The target is a DUF6894 domain-containing protein from Brevundimonas.

Target sequence: MTRFHFHAADGTPFRDRHGEELPDLDAARTVALDILTEMLPSRAVEFWDQKSFSVSVKDETGRLVAVLMTMAVVDPEPLADVPPES

Starting binder sequence: SEKKTEKNIEKMIKDAKKAAKDGTLTKEKVKELAKKYQGKNPGLFDAIAGAIIDAVDLSDIDTLKEMEAILDLIEEQGKKALKILMAMRKANN

Co-folded model of the target and the binder:
């Protein structure tokens, strides 16, 4: 069992001050994915404004054990608004 | 060209690393770097800037070594995104 801290950012920081005691890194990876899948859809406006959402995982020994980064690239040459006909 | 854009990604990350070392890597600085290097690809560089700003906002990124590793990851992801962007443009014409 070790304590992991999960921080997130999408132009607004979300700090995990307490952390969570988990049995191993596989459990920590699952929690990081749960954060991503819960927060990203509920913050769609912020995501499309920042084009990024990130989660970091650090253990109590000070090791940065994982970072999840989601990135959206918007092409202002009209992919989003104009269908690709030709 | 794709190669010029790839070089501009590398330059933006190099400048971001220098700013991190100098303690000047702010949200405003990152947006300046994106505009400096974006050329004809503002959407790509907006996304790279967002990822860097996220890294700045993550409170557990607290050493220069950690920030540099994340900036290297962002550079790699930006280059992959560039290839996807070029493929999208090709498919859309």
């Amino acid at each position: 069992m070790t304590r992991f801290h999960f921080h997130a950012a999408d132009g607004t920081p979300f700090r995990d001050r307490h952390g969570e005691e988990l049995p191993d890194l596989d459990a920590a990876r699952t929690v990081a994915l749960d954060i991503l899948t819960e927060m990203l859809p509920s913050r769609a406006v912020e995501f499309w404004d920042q084009k990024s959402f990130s989660v970091s995982v650090k253990d109590e020994t000070g090791r940065l054990v994982a970072v999840l980064m989601t990135m959206a690239v918007v092409d202002p040459e009209p992919l989003a608004d104009v269908p690709p006909e030709s | 060209s794709e190669k010029k854009t790839e070089k501009n990604i590398e330059k933006m990350i190099k400048d971001a690393k220098k700013a991190a070392k100098d303690g000047t890597l702010t949200k405003e600085k990152v947006k300046e770097l994106a505009k400096k290097y974006q050329g004809k690809n503002p959407g790509l560089f907006d996304a790279i800037a967002g990822a860097i700003i996220d890294a700045v906002d993550l409170s557990d990124i607290d050493t220069l070594k950690e920030m540099e590793a994340i900036l290297d990851l962002i550079e790699e992801q930006g280059k992959k995104a560039l290839k996807i962007l070029m493929a999208m443009r090709k498919a859309n014409n």

All the structures and binding outcomes here come from computation, and none has been measured.

## Variant 1

If we swap in A47F, L58Y and I74M, is the binder predicted to hold the target any differently? Yes, it loses hold, and the starting design remains the parent sequence, the best so far. The binder's Ala47 rests against the target's Met71 and Val73, Leu58 against His7, Ala8, Ala9 and Ser56, and Ile74 against Met69. The variant cannot be placed reliably, so crowding by the aromatic rings is only a guess.

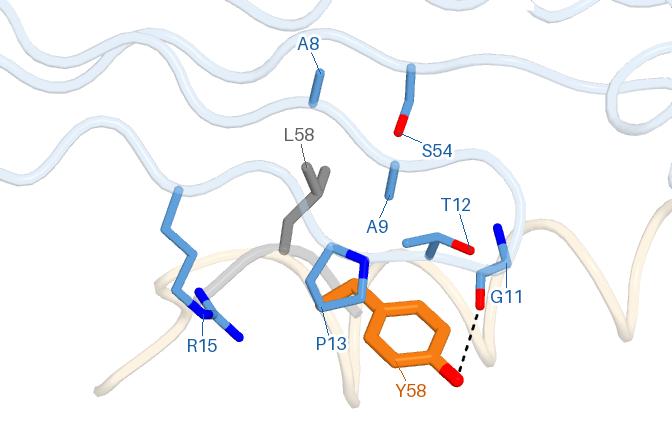
L58Y near the target's Ala8, Ala9 and Pro13, with the old side chain gray, the new one orange and target residues blue. The close-ups each come from a single predicted structure, whose polar contacts are dashed; only those that persist from model to model count as bonds in the text.

## Variant 2

Do L85K and R89Q leave predicted binding intact? No, they impair it. Both original residues contact the target's Asp75, Arg89 through a salt bridge that neutral glutamine cannot form. That loss may matter, but the variant's position on the target is uncertain.

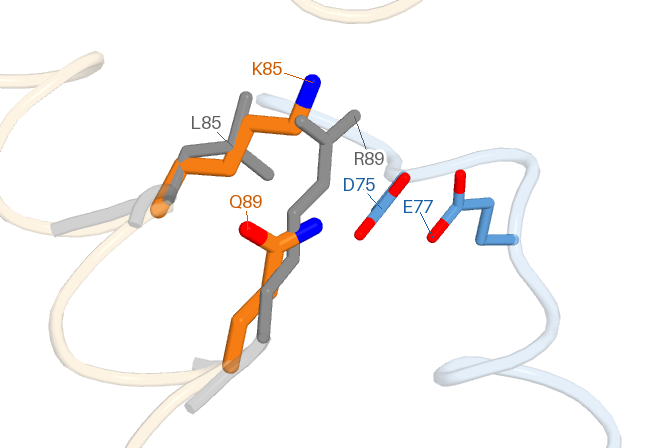
L85K and R89Q, laid onto the parent's pose, near the target's Asp75 and Glu77.

## Variant 3

Is the variant with D54N and A81L predicted to bind more strongly than the parent sequence, or more weakly? More strongly, and it becomes the parent. The binder's Asp54 hydrogen-bonds to the target's Gln50, Ser52, Phe53 and Ser54. Asn54 keeps Gln50 and bonds to the backbone of Ala9, Gly11 and Ser52, plausibly because an amide can donate hydrogen bonds as well as accept them. Leu81 settles against the target's Met71 and Val73, which alanine only grazed. Either replacement could explain the gain.

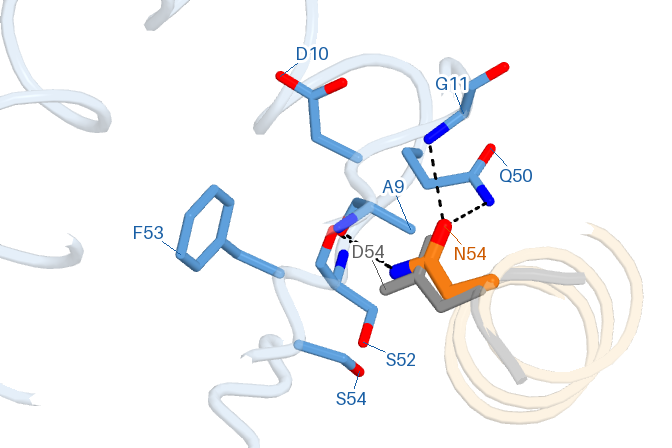
D54N among the target's Ala9, Gly11, Gln50 and Ser52.

## Variant 4

True or false: I61D with M88G strengthens predicted binding. False; it is essentially unchanged, and the parent stays. Asp61 gives up isoleucine's contact with the target's His7 and its backbone hydrogen bond to Lys58, while Gly88 loses a faint touch on Asp75. New contacts elsewhere, including binder Ala47 with target Val73, may compensate.

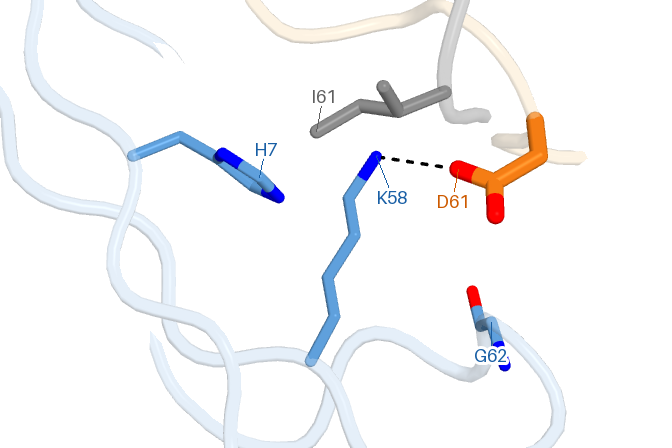
I61D near the target's His7 and Lys58.

## Variant 5

Are G43P and A47P likely to hurt the interaction? No, they are predicted to help greatly, and both are carried forward. Where glycine and alanine only skimmed the surface, Pro43 meets the target's Pro76, and Pro47 nestles against Lys51, Met71 and Ala72. The binder's Ala51 also gains a backbone hydrogen bond to the target's Ser52. Compact proline rings may fill these spaces while restricting the backbone near the start of the binder's third helix.

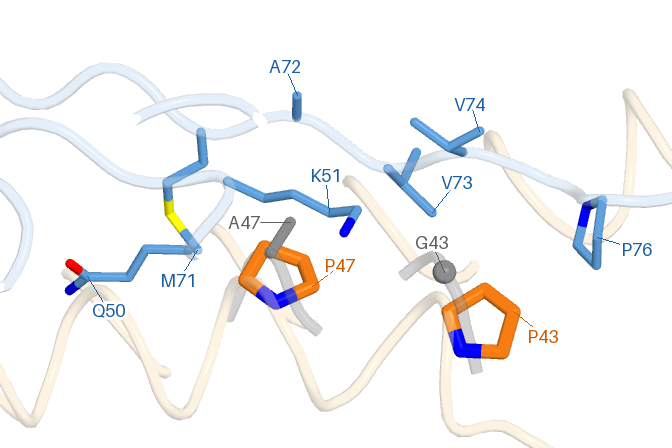
G43P and A47P beside the target's Lys51, Met71, Ala72 and Pro76.

## Variant 6

With I48F, L58F and M88E swapped in, does the predicted hold change? Yes, it weakens. Phe48 leans more fully on the target's Met71, and Phe58 adds Ser54 and Ser56 to leucine's contacts, while Glu88 loses methionine's light touch on Asp75. The backbone bond from binder Ala51 to target Ser52 disappears, so the larger rings may gain contact at the expense of fit.

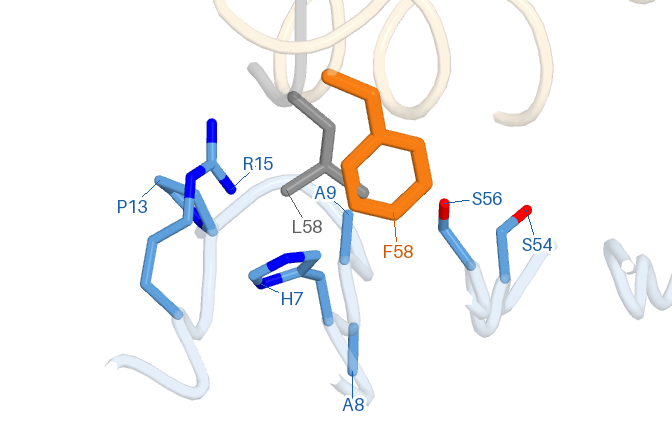
L58F beside the target's His7, Ala8, Ala9, Ser54 and Ser56.

## Variant 7

Is binding expected to survive P47A and N54Y intact? No, it is severely impaired. The variant removes the proline lying against the target's Lys51, Met71 and Ala72, along with the amide that bonds to Ala9, Gly11 and Ser52. Tyrosine may be too large for that polar site, though no dependable bound structure emerges to show it.

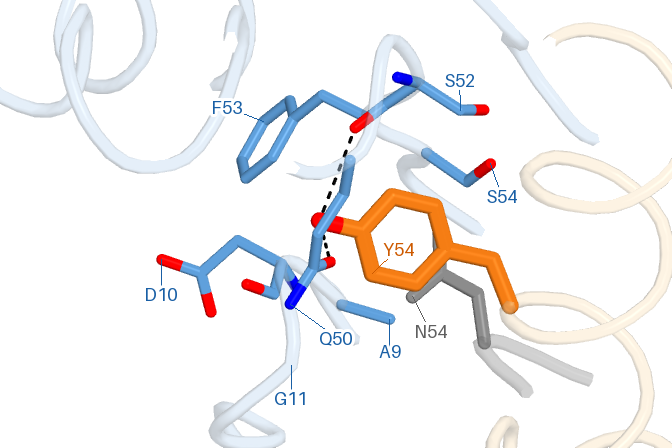
N54Y near the target's Ala9, Gly11 and Ser52.

## Variant 8

Which better describes the variant with I48V and D62Y, a stronger predicted binder or a weaker one? A stronger one, and it becomes the parent sequence. In a binder loop, Tyr62 trades aspartate's salt bridge with the target's Lys58 for a hydrogen bond to Ser56 and contact with Leu64. Valine, like isoleucine, only brushes the target's Met71. Tyrosine's combination of ring and hydroxyl is the more visible explanation, though it is not tested alone.

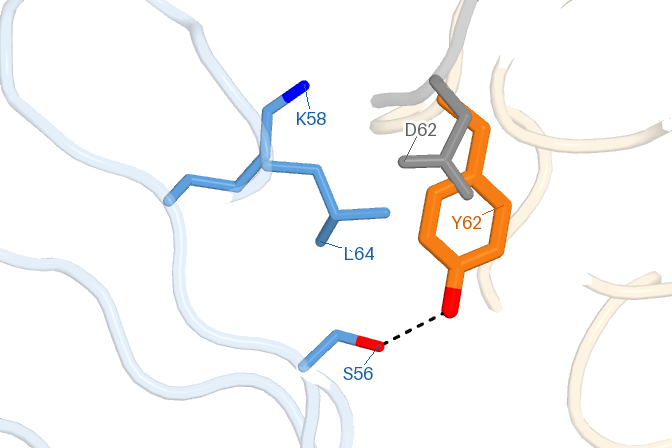
D62Y beside the target's Ser56, Lys58 and Leu64.

## Variant 9

True or false: I61L with L81F improves modelled binding. False; binding gets weaker. Leu61 adds contact with the target's Lys58, and Phe81 adds Ala72 to Met71 and Val73. However, the binder's Glu66 loses its salt bridge to Lys58 and its hydrogen bond to the backbone of Leu64, which may outweigh those additions.

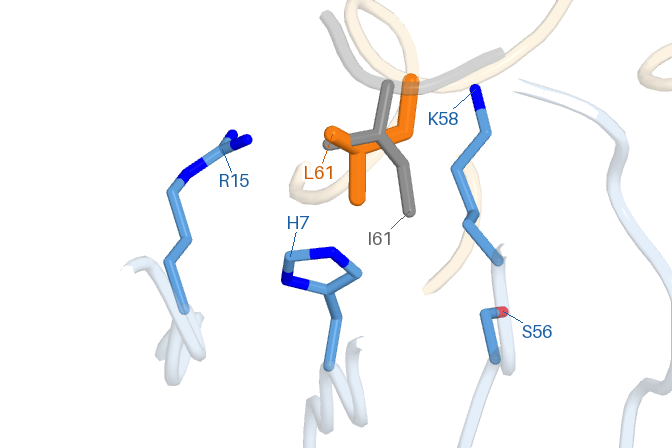
I61L beside the target's His7 and Lys58.

## Variant 10

Should we expect V48M with I61L to harm the interaction? Yes, the predicted harm is large. Met48 hardly reaches the target's Met71, just as valine did. Leu61 again presses on the target's Lys58, and binder Glu66 loses the same bonds, suggesting that leucine disturbs this corner. Binder Ala51 also loses its bond to target Ser52, as it did in the variant with another long or bulky residue at 48.

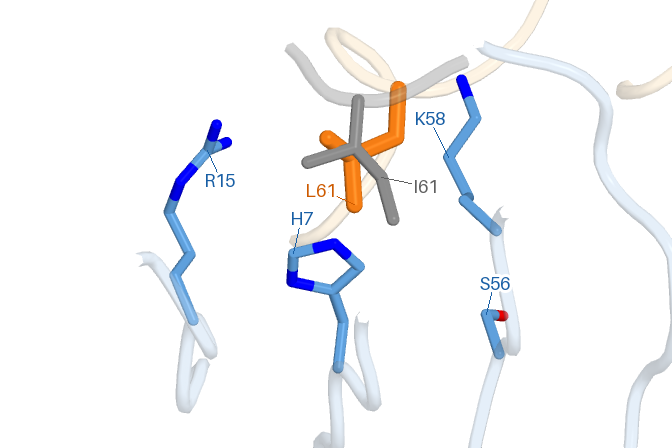
I61L near the target's His7, Ser56 and Lys58.

## Variant 11

If we introduce N54K, E66M and L73K, does the modelled grip differ? Yes, it is far weaker. In the parent, Asn54 bonds to the target's backbone, Glu66 pairs with its Lys58, and Leu73 lies against its Met69. The replacements change the chemistry at all three sites, and without a trustworthy model of the complex their effects cannot be separated.

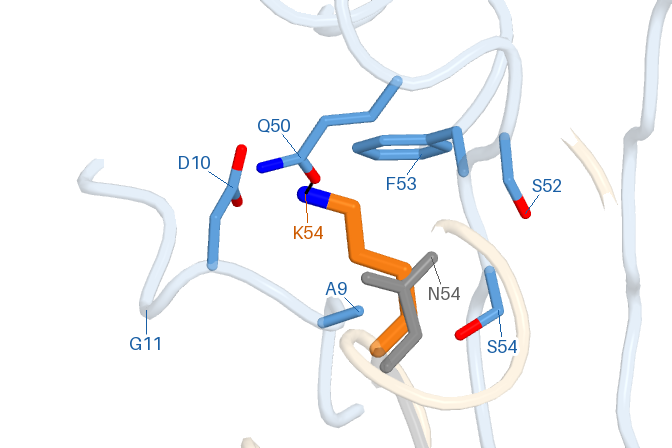
N54K near the target's Ala9, Asp10 and Gly11.

## Variant 12

Do N54L and D60Y preserve predicted binding? No, it drops sharply. Leu54 touches the target's Ala9, Ser52 and Phe53, but its side chain cannot make asparagine's hydrogen bonds. Tyr60 gives up aspartate's salt bridge with the target's Arg15 for glancing contacts. Leucine is close to asparagine in size, so filling this space appears insufficient, although the lost bridge may also contribute.

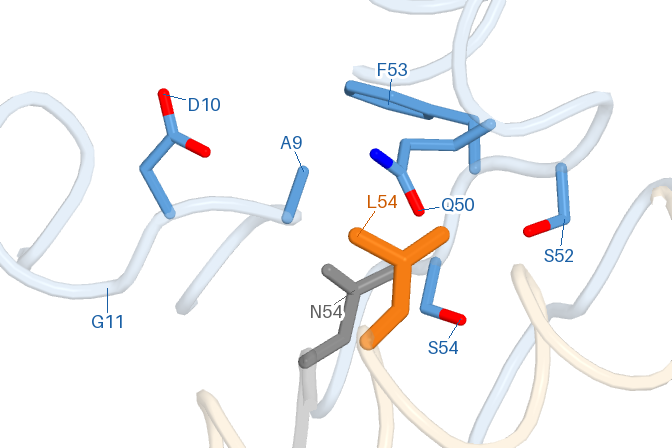
N54L beside the target's Ala9, Ser52 and Phe53.

## Variant 13

Do P47L and R89N make a stronger or a weaker binder in the prediction? A much weaker one. Leu47 keeps proline's neighbours on the target, Lys51, Met71 and Ala72, but binder Ala51 loses its backbone bond to Ser52. Short, neutral Asn89 gives up the salt bridge to the target's Asp75. Both proline's shape and arginine's charge could matter.

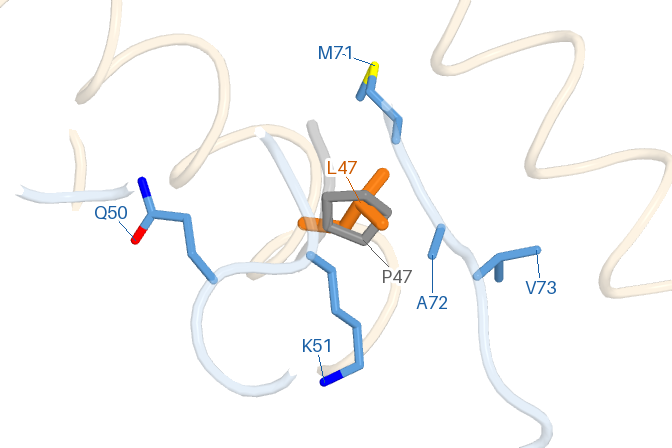
P47L beside the target's Lys51, Met71 and Ala72.

## Variant 14

True or false: P42G, K65D and L85G together strengthen predicted binding. True, and all three enter the parent sequence. Positions 42 and 65 have no lasting target contact before or after, and Gly85 loses most of leucine's contact with the target's Val73. Elsewhere, binder Leu44, Asp46 and Ile84 gain contact with target Pro76, Lys51 and Val73, respectively, while Ala51's bond to target Ser52 goes. The binder may settle differently, but the replaced residues' own contacts do not explain the gain.

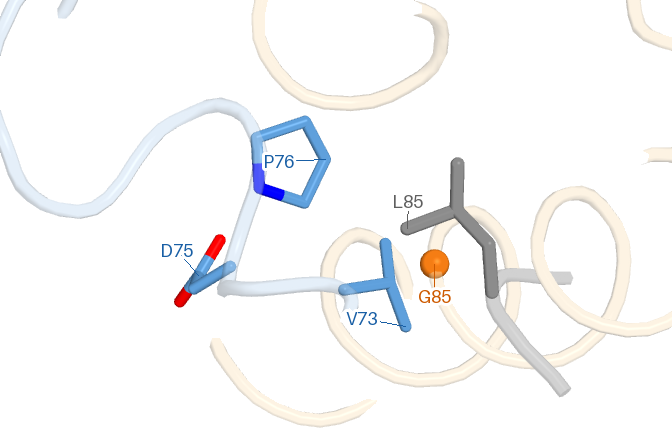
L85G near the target's Val73, Asp75 and Pro76.

## Variant 15

Are G50L and N92R likely to hurt? Yes, predicted binding falls steeply. Arg92 turns a hydrogen bond with the target's Asp75 into a salt bridge, and Leu50 presses on Gln50, which glycine only skirted. Yet binder Lys27, Asp46 and Pro47 lose contact with target Gly11, Lys51 and Met71, respectively. Leucine may wedge the helix away from the surface.

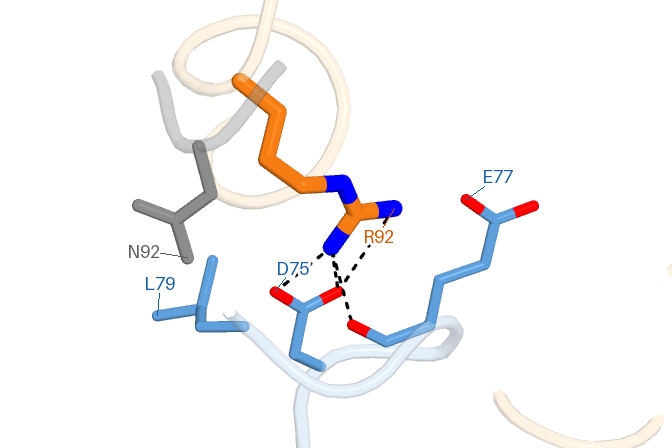
N92R near the target's Asp75 and Glu77.

## Variant 16

Does swapping in P43E and G85L alter the predicted hold? Yes, it loosens. Glu43 loses proline's contact with the target's Pro76. Leu85 reaches the target's Val73 and Asp75, but the contacts that binder Leu44, Asp46 and Ile84 gained in variant 14 vanish. This hints that a small residue at 85 lets its neighbours approach, though losing the proline could also be responsible.

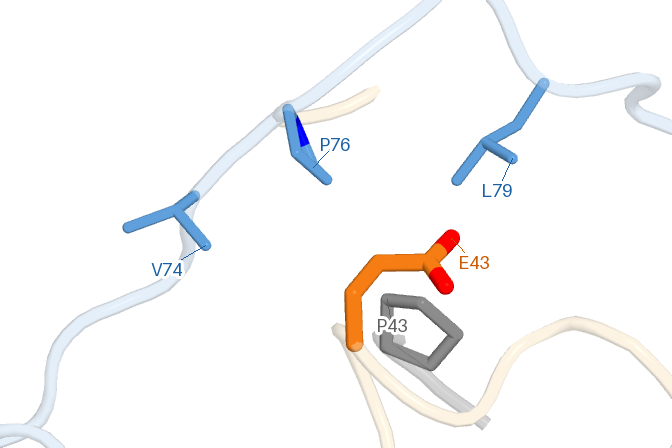
P43E near the target's Val74 and Pro76.

## Variant 17

Do N54D and L81N leave modelled binding intact? No, they impair it. Asp54 bonds to the target's Gly11, Gln50 and Ser52 but loses the backbone bonds to Ala9 and Ser52. Polar Asn81 keeps the target's Val73 and loses Met71. This agrees with variant 3, but again the two positions change together.

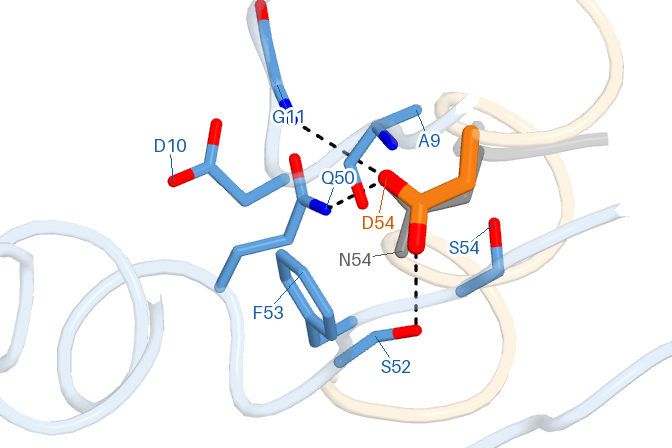
N54D among the target's Ala9, Gly11, Gln50 and Ser52.

## Variant 18

Is the variant with E66F and Q77M expected to be stronger or weaker than the parent sequence? Far weaker. Phe66 adds the target's Val67 to glutamate's contact with Leu64, and Met77 touches the target's Met71 as glutamine did. Binder Tyr62 loses some contact with target Ser56, perhaps through crowding, but the contacts hardly account for so large a drop.

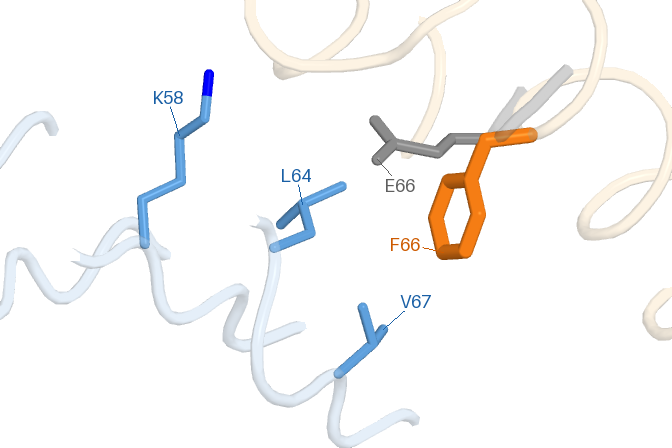
E66F beside the target's Lys58, Leu64 and Val67.

## Variant 19

True or false: D57Q, E66Q and R89D strengthen predicted binding. False; it weakens. Gln57 and Gln66 add hydrogen bonds to the target's backbone at Gly11 and Gly62, respectively. Asp89, however, loses arginine's salt bridge with the target's Glu77 and puts a negative charge near Asp75. That repulsion plausibly outweighs the new bonds.

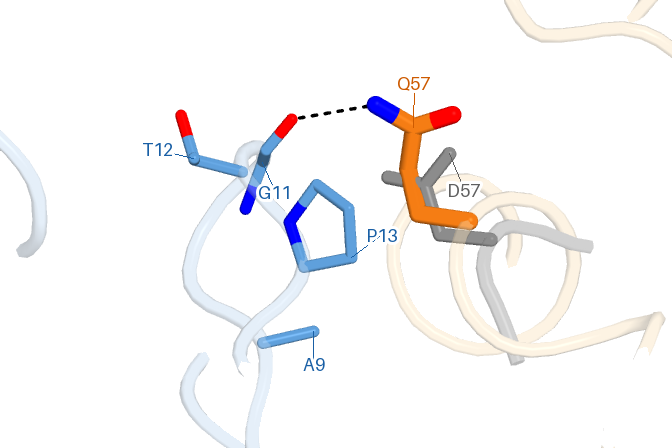
D57Q beside the target's Gly11 and Pro13.

## What this target wants

The best design overall is variant 14, predicted to bind far better than the start. It carries P42G, G43P, A47P, I48V, D54N, D62Y, K65D, A81L and L85G.

Final binder sequence: SEKKTEKNIEKMIKDAKKAAKDGTLTKEKVKELAKKYQGKNGPLFDPVAGAIINAVDLSDIYTLDEMEAILDLIEEQGKKLLKIGMAMRKANN

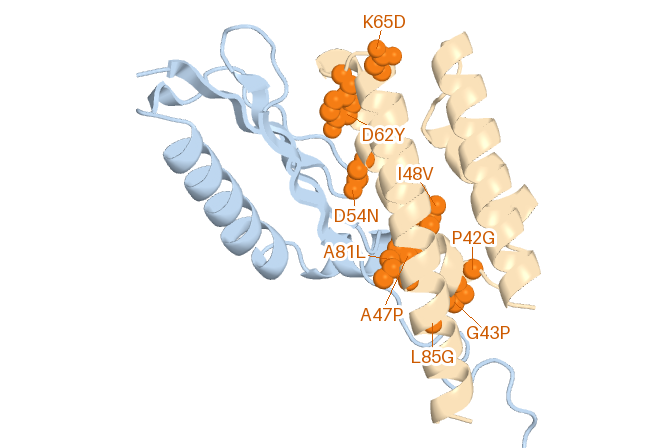
The final complex, with the target pale blue, the binder pale orange and side chains that differ from the start as orange spheres.

Because replacements come in groups, preferences at single positions are inferences. The predictions favor asparagine at binder position 54, bonding to the target's backbone at Ala9, Gly11 and Ser52. They favor prolines at 43 and 47, against the target's Pro76 and its Met71 and Ala72, and leucine at 81, over Met71 and Val73. Tyrosine suits 62, where it meets the target's Ser56 and Leu64, and leucine suits 58, along His7 to Ala9.

Charge is best kept complementary, with binder Arg89 near the target's Asp75 and Glu77, and binder Asp60 near its Arg15. Every variant that replaces Glu66 also fares worse, although that residue's salt bridge is absent from the final model.

The predictions discourage bulk at binder positions 47, 48, 50 and 58, leucine at 61, large or nonpolar side chains at 54 and an acid at 89, and they lean toward glycine at 85. Added contacts often accompany weaker predicted binding when neighbouring residues lose theirs, so a replacement is best judged across the whole interface.